# A nanobody against ParE: reviewing the interface

The nanobody covers a patch of loop, helix and strand on the plasmid stabilization system protein ParE from Acidaminobacter, where exposed aromatic and aliphatic side chains lie among charged ones.

Target sequence: MDNTFTIEYLPLAEEDIKTIFDYIRIDDPNTAVKILDQFDKKIDLLTNFPYMGAVPRDPYIAQMKYRFLVVETFLVFYVVMEELNKVEIRRVFNSKQKYDAFL

Starting nanobody sequence: QVQLQESGGGLVQPGGSLRLSCAASGLIDSINGMGWFRQAPGKEREFVAMIDYEVGFTDYADSVKGRFTISRDNGKNTVYLQMDSLKPEDTAVYYCAALVSVLSDLGLPNPELSWGQGTQVTVSS

In silico complex, binder last:
Amino acid sequence: MDNTFTIEYLPLAEEDIKTIFDYIRIDDPNTAVKILDQFDKKIDLLTNFPYMGAVPRDPYIAQMKYRFLVVETFLVFYVVMEELNKVEIRRVFNSKQKYDAFL
Amino acid sequence: QVQLQESGGGLVQPGGSLRLSCAASGLIDSINGMGWFRQAPGKEREFVAMIDYEVGFTDYADSVKGRFTISRDNGKNTVYLQMDSLKPEDTAVYYCAALVSVLSDLGLPNPELSWGQGTQVTVSS
């Protein structure tokens, strides 16, 4: 594929996804695999559409140029680094978590 | 729902030009951006160009930079791809794609791609 942006995961974002996977697979391994596939597919769209994610309504989080994607109940927070042609995946939270302290 | 219709494909000699159009209909207020992809026989569909409606960002595949220009019509739901200096390797079916914002079960915006039917571009050598 001729992708214009590269995707980079911060170590914390990889840990977030792993934690989600490990938690779900205890009771439902098939759903755990489906969630990983959904993360991969949704995040891959950012290689072509880096600004597709919504801007958070919290003004302090929005000032830091974060955007987010929705995968099931989870929010994938990322930033666009145009000068590097890079999207950096920063964190993945459940939508019910208080996430302003983690950004 | 959003429907996309491409037009403007055809046969052109190397070095020629074509202008593709993609007209959107339906719930067009939900479109956050549009782009073009292409698929040559035996190859995977590849990105060509995009325009984001919120920020105005545009980007192009390296293989078409300087030759292709994406644009949109103000007040209309049409995006264009001006293709200049066409080469035989540009031969493909060109697909329009739209980022359509739908609400997730959480009530949050969750954009998804919607695809057109494609239009054939053939650059004869």

Numbering is sequential along each chain and follows no antibody scheme. All structures and outcomes here are model predictions, and none has been checked by experiment.

At the start, the binder's CDR2 lies against target T4, F5, P50, Y51, R67 and E82. Its CDR3 reaches from target K42 and L45 across F49, M52 and A54 to F68, V70 and T73, while framework residues meet target T4, N48 and F49. Each trial changes the binder and is compared with the baseline, the best design up to that point.

## Trial 1: L108A/E112R/L113I

With L108A/E112R/L113I in CDR3, the nanobody is much less likely to bind, by the model. Binder L108 normally rests on target F68 and V70, L113 rests on L45 and F49, and E112 grazes K42. The variant has no reliable pose. Shrinking one leucine, reshaping another and placing a positive charge near a lysine could each contribute.

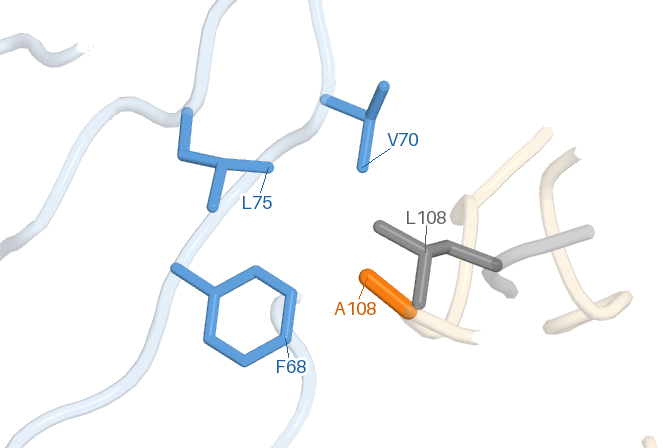
L108A beside target F68, V70 and L75, with the old side chain gray, the new one orange and target residues blue. In every panel, a dashed line is a polar contact in that particular model; a bond that most other predictions lack is treated as absent in the text.

## Trial 2: S104V

S104V, also in CDR3, makes binding far less likely in the model. The serine only brushes target V70, yet with valine the complex cannot be placed with confidence. So light a contact does not explain the loss; a branched side chain may disturb the loop's shape.

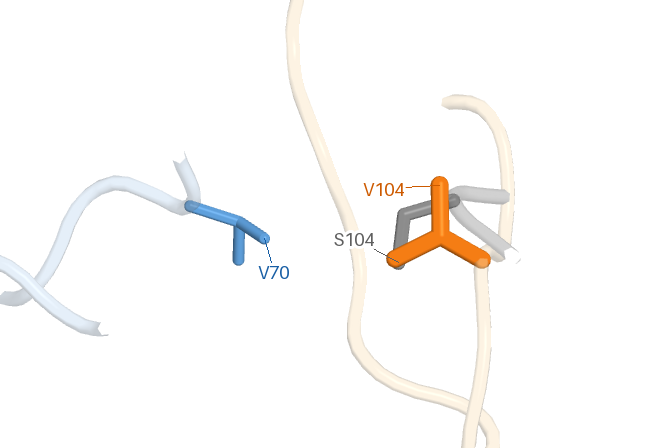
S104V with target V70.

## Trial 3: M50H/P109F/L113Y

The model rates M50H/P109F/L113Y much less likely to bind. In the baseline, binder M50 in CDR2 and L113 in CDR3 both lean on target F49, and P109 lies against A54. No dependable pose emerges with the new rings, which may crowd the interface, although their effects cannot be separated.

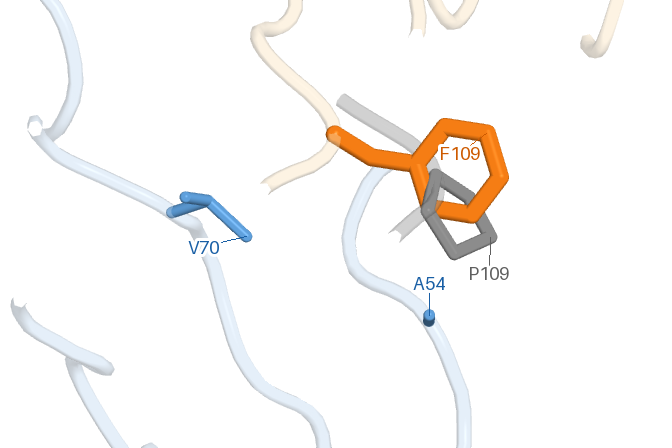
P109F overlaid on the baseline pose, with target A54 and V70.

## Trial 4: D52E/F57E

The CDR2 pair D52E/F57E sharply lowers the predicted chance of binding. Binder D52 hardly reaches target Y51, whereas F57 nestles among F5, P50, Y51 and E82. The variant's placement is uncertain. A plausible cause is that glutamate removes the ring's nonpolar surface and brings a negative charge toward target E82, but D52E may share responsibility.

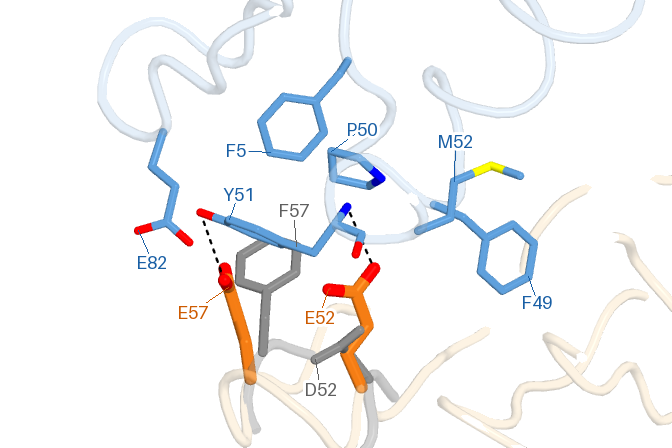
F57E and D52E with target F5, F49, P50, Y51, M52 and E82.

## Trial 5: M34H/M50Y/F57K

M34H/M50Y/F57K is less likely to bind, by the model. Binder position 34 in CDR1 skims target F49 with either side chain, and Y50 meets target N48 where methionine met F49. Binder K57 forms a salt bridge with target E82 but gives up F5, P50 and Y51. The new charge pair apparently does not repay what the set loses.

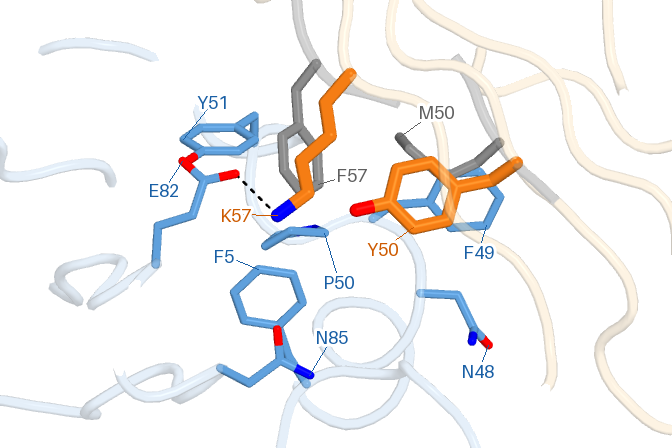
F57K and M50Y with target F5, N48, F49, P50, Y51 and E82.

## Trial 6: L108Q/P109L

With L108Q/P109L, predicted binding becomes far less likely, and the model settles on no clear pose. Glutamine puts a polar amide where the binder's leucine covers target F68 and V70. Replacing the proline beside target A54 also removes a restraint on the CDR3 backbone. Either change could be responsible.

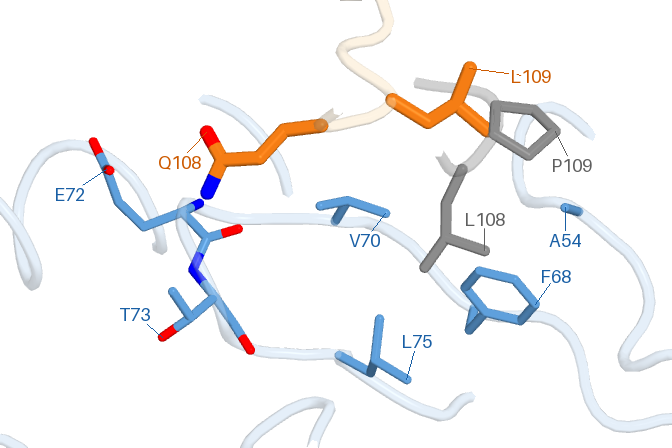
L108Q and P109L overlaid on the baseline pose, with target A54, F68, V70 and L75.

## Trial 7: L103V

L103V leaves the nanobody less likely to bind, according to the model. This CDR3 leucine has no lasting contact with ParE, and the valine variant lacks a trustworthy pose. Contacts offer no explanation, though an effect on the loop's own folding is possible.

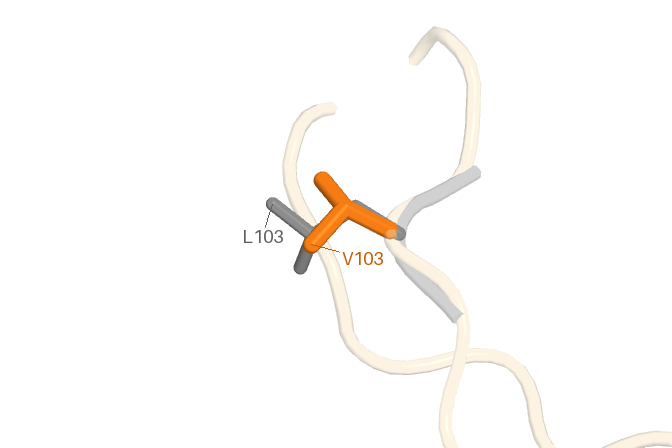
L103V, with no target residue near enough to be drawn.

## Trial 8: D59S

D59S in CDR2 makes the nanobody more likely to bind, by the model. The aspartate hydrogen-bonds to target T4 and rests against it; serine instead bonds to the backbone of target N3. Binder F37 also loses touch with target N48. The gain may come from removing a charge that is costly to bury here. D59S is carried forward into the baseline.

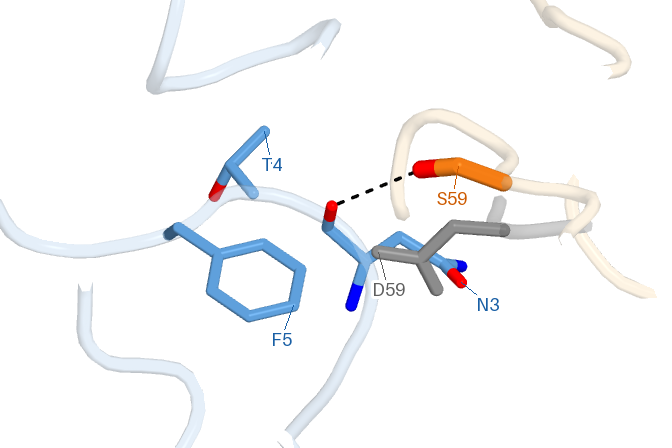
D59S with target N3, T4 and F5.

## Trial 9: F57Y/S59F/L108E

F57Y/S59F/L108E is far less likely to bind in the model, and its position on ParE is unresolved. The set adds a hydroxyl to the binder ring beside target P50 and Y51 and removes the serine that bonds to target N3. It also puts a charge where binder L108 now covers target F68, V70 and L75. That looks chemically unsuitable, but no change is isolated.

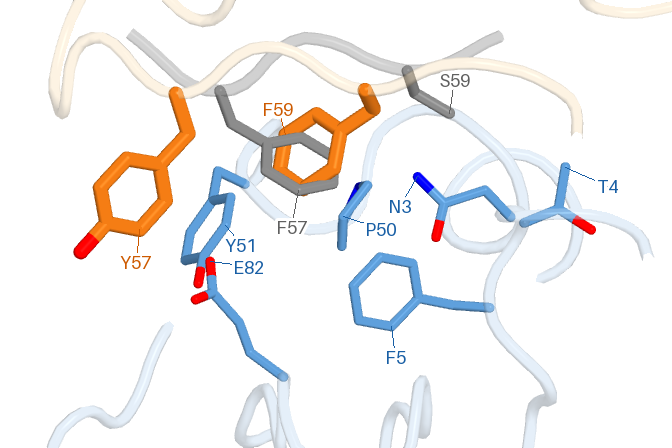
F57Y and S59F with target N3, T4, F5, P50, Y51 and E82.

## Trial 10: E54Q/V55R/P111R

By the model, E54Q/V55R/P111R greatly reduces the likelihood of binding. In the baseline, binder E54 forms a salt bridge with target R67, V55 touches Y51, and P111 sits on M52 while its backbone bonds to K42. No convincing pose remains. Long, charged arginines may fit poorly where compact nonpolar residues sit, and the lost salt bridge cannot be judged separately.

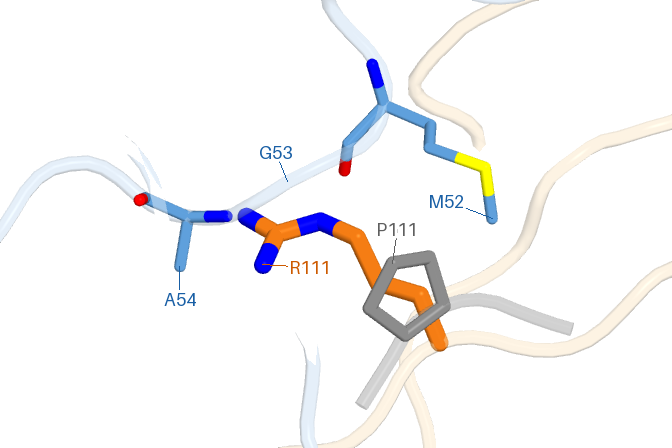
P111R overlaid on the baseline pose, with target M52, G53 and A54.

## Trial 11: E54R/S59L/N110T

E54R/S59L/N110T is more likely to bind, by the model. Binder R54 trades the salt bridge for hydrogen bonds to the backbone of target Y51 and M52, despite the like charge of nearby R67. Binder L59 replaces the bond to target N3 with packing against T4, F5 and N48. In CDR3, T110 keeps the bond to target K42 but eases off V70, while binder L108 and P109 lose target F68 and A54, respectively.

The backbone bonds and added nonpolar cover plausibly outweigh these losses, though the credit belongs to the set. All three changes enter the baseline.

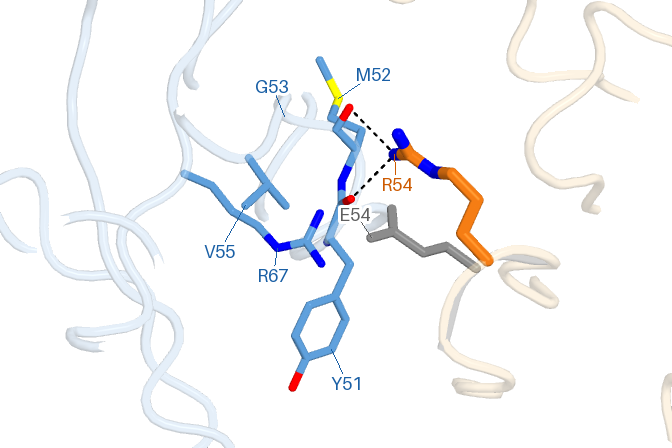
E54R with target Y51, M52, G53 and R67.

## Trial 12: R54S/F57M/P109G

The model finds R54S/F57M/P109G less likely to bind. Binder S54 bonds to target R67 in place of the Y51 and M52 backbone, and M57 keeps target P50 and Y51 but loses F5 and E82. Position 109 makes only glancing contact either way, while binder T110 loses its bond to target K42. Relieving the like-charge pairing does not appear to offset these losses.

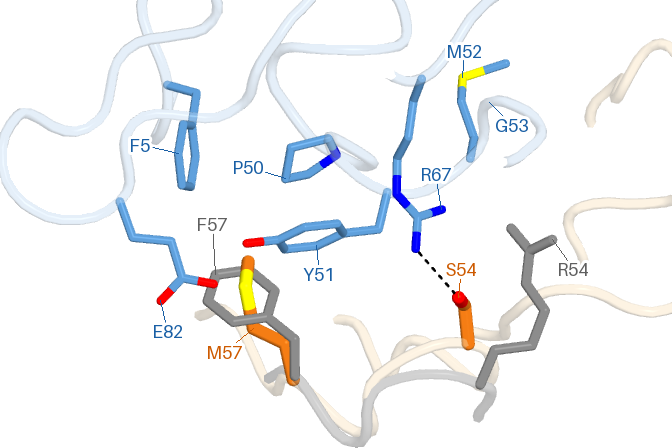
F57M and R54S with target F5, P50, Y51, M52, R67 and E82.

## Trial 13: G56D/L106I

G56D/L106I raises the predicted likelihood of binding. Binder position 56 in CDR2 has no stable target contact before or after. In CDR3, I106 keeps target T73 and adds V70. Binder S104 also settles onto target V70, while L108 shifts from V70 to F68 and L75. A closer CDR3 fit is a reasonable explanation, but D56 could help indirectly. Both changes join the baseline.

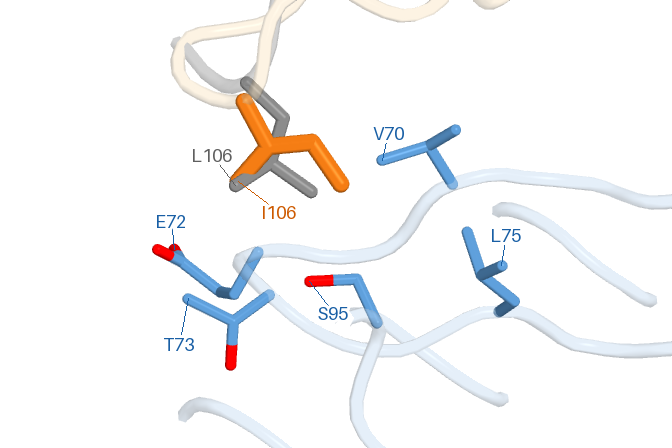
L106I with target V70, E72, T73 and L75.

## Trial 14: D52G/T110H

D52G/T110H is much less likely to bind, by the model, and yields no secure pose. In this baseline, binder T110 rests on target V70 and hydrogen-bonds to both its backbone and K42, an arrangement that histidine may be too large to keep. Binder D52 only skirts target Y51 and M52, but glycine there could loosen CDR2.

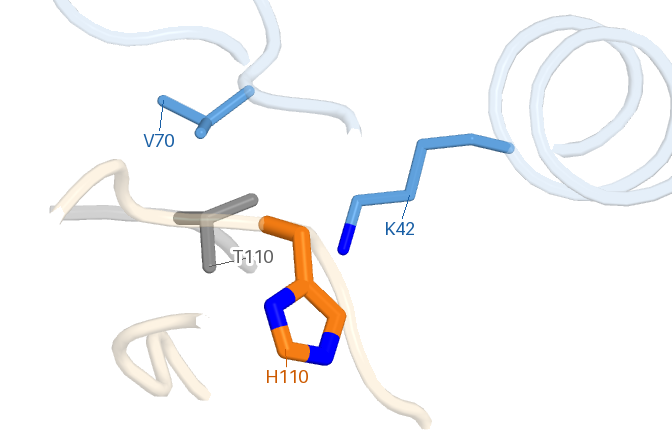
T110H overlaid on the baseline pose, with target K42 and V70.

## Trial 15: F57R

F57R alone makes binding less likely in the model. Arginine stays against target Y51 and forms a salt bridge with E82, but leaves F5 and P50. Binder L59 picks up target P50 and framework K65 bonds to target N3, while T110 loses its bond to the V70 backbone. As with lysine, pairing with E82 seems a poor exchange for the ring's fit.

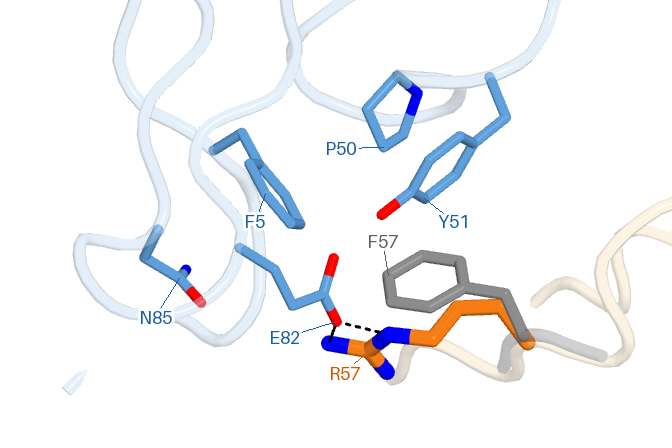
F57R with target F5, P50, Y51 and E82.

## Trial 16: R54E/F57Y/L59D

With R54E/F57Y/L59D, the modelled chance of binding falls steeply and the pose is indeterminate. Glutamate cannot donate the bonds that binder R54 now makes to the backbone of target Y51, M52 and G53. Aspartate replaces the leucine covering target T4, F5 and N48, and tyrosine adds polarity beside P50 and Y51. Although two changes restore starting residues, the set does not suit this baseline.

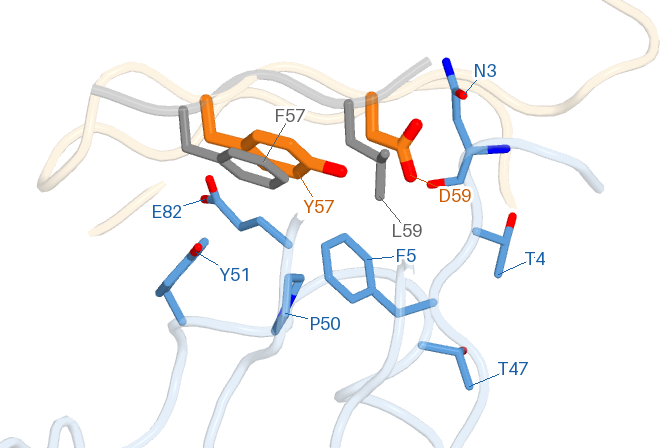
F57Y and L59D with target T4, F5, P50, Y51 and E82.

## Trial 17: L59D

L59D by itself is far less likely to bind, by the model. Where leucine lies against target T4, F5 and N48, aspartate scarcely reaches F5, and binder T110 loses its bond to the target V70 backbone. Together with the earlier gain from D59S, this suggests that the site favors an uncharged side chain. The change could also account for much of the previous trial's decline.

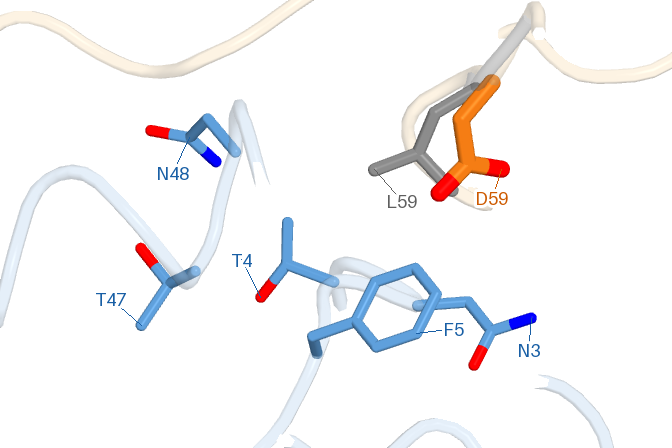
L59D with target N3, T4, F5, T47 and N48.

## Trial 18: F57I/T110L

The model judges F57I/T110L much less likely to bind and cannot place it reliably. Isoleucine lacks the flat ring that binder F57 sets among target F5, P50, Y51 and E82. Leucine lacks the hydroxyl that T110 can offer to target K42 and the V70 backbone. Either loss may matter.

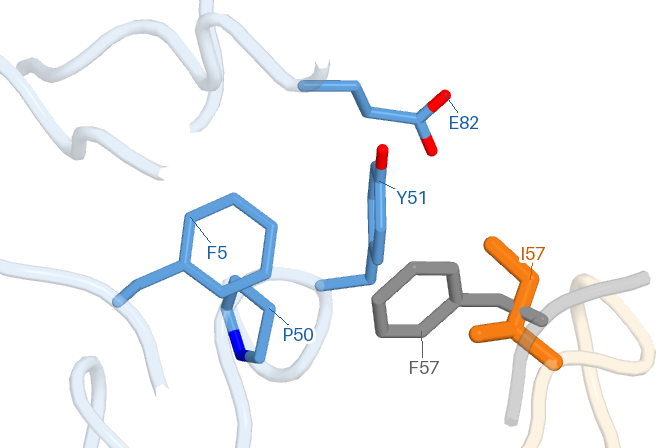
F57I with target F5, P50, Y51 and E82.

## Trial 19: F57L

F57L is less likely to bind, by the model. Leucine holds target P50 and Y51 but misses F5 and E82, much as methionine does. Binder L59 gains target P50, while R54 and T110 lose their bonds to the backbone of target M52 and V70, respectively. Nonpolar character alone seems insufficient here; the ring's size and shape probably count too.

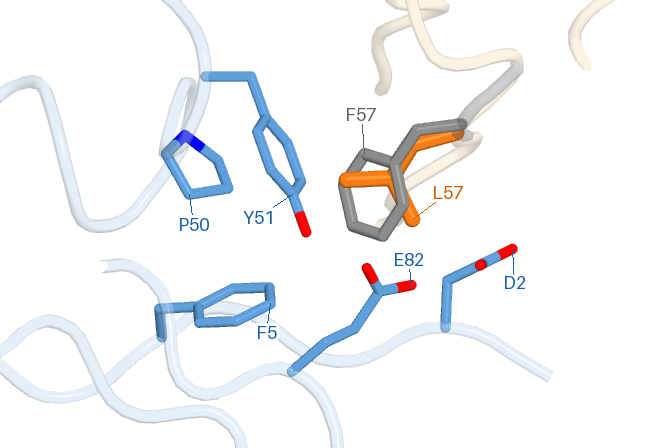
F57L with target F5, P50, Y51 and E82.

## The final design: E54R/G56D/D59L/L106I/N110T

The best design is the one from trial 13. By the model, it is far more likely to bind than the starting nanobody, and its interface is predicted with confidence.

Final nanobody sequence: QVQLQESGGGLVQPGGSLRLSCAASGLIDSINGMGWFRQAPGKEREFVAMIDYRVDFTLYADSVKGRFTISRDNGKNTVYLQMDSLKPEDTAVYYCAALVSVLSDIGLPTPELSWGQGTQVTVSS

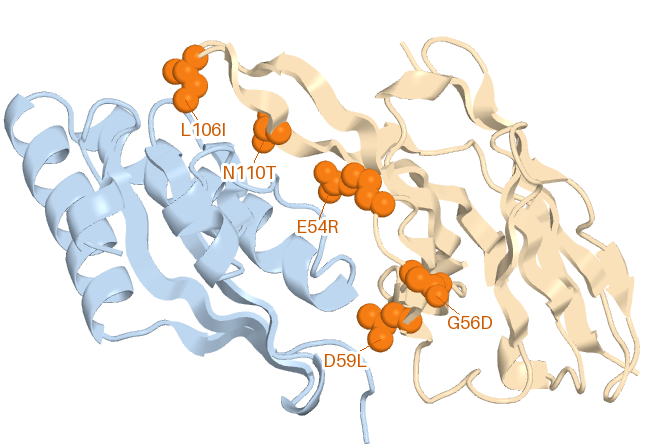
The whole final complex, with the target pale blue, the binder pale orange and the side chains that differ from the start as orange spheres.

## What ParE wants from a binder

The predictions favor broad nonpolar coverage with well-placed hydrogen bonds. In CDR2, they favor phenylalanine at binder position 57, against target F5, P50, Y51 and E82, and leucine at 59, over T4, F5 and N48. Single changes support both choices. Arginine at 54 bonds to the backbone of target Y51, M52 and G53 despite nearby R67, although its benefit is never isolated.

In CDR3, the favored arrangement has serine at 104 and isoleucine at 106 on target V70, with leucine at 108 on F68 and L75. A small polar threonine at 110 bonds to target K42 and the V70 backbone, and proline at 111 meets K42, M52 and L69. Binder F37, M50, L99 and L113 surround target F49, while F47 covers T4 and N48. Apart from S104, these residues are tested only in combination or not at all.

The predictions argue against aspartate at binder position 59, against trading F57 for an aliphatic residue or a salt bridge, and against valine at 103 or 104, even though those positions make little or no contact. Sets that strip nonpolar bulk from 108, replace proline at 109 or 111, or enlarge 110 also fare poorly, with less certainty about which change is responsible.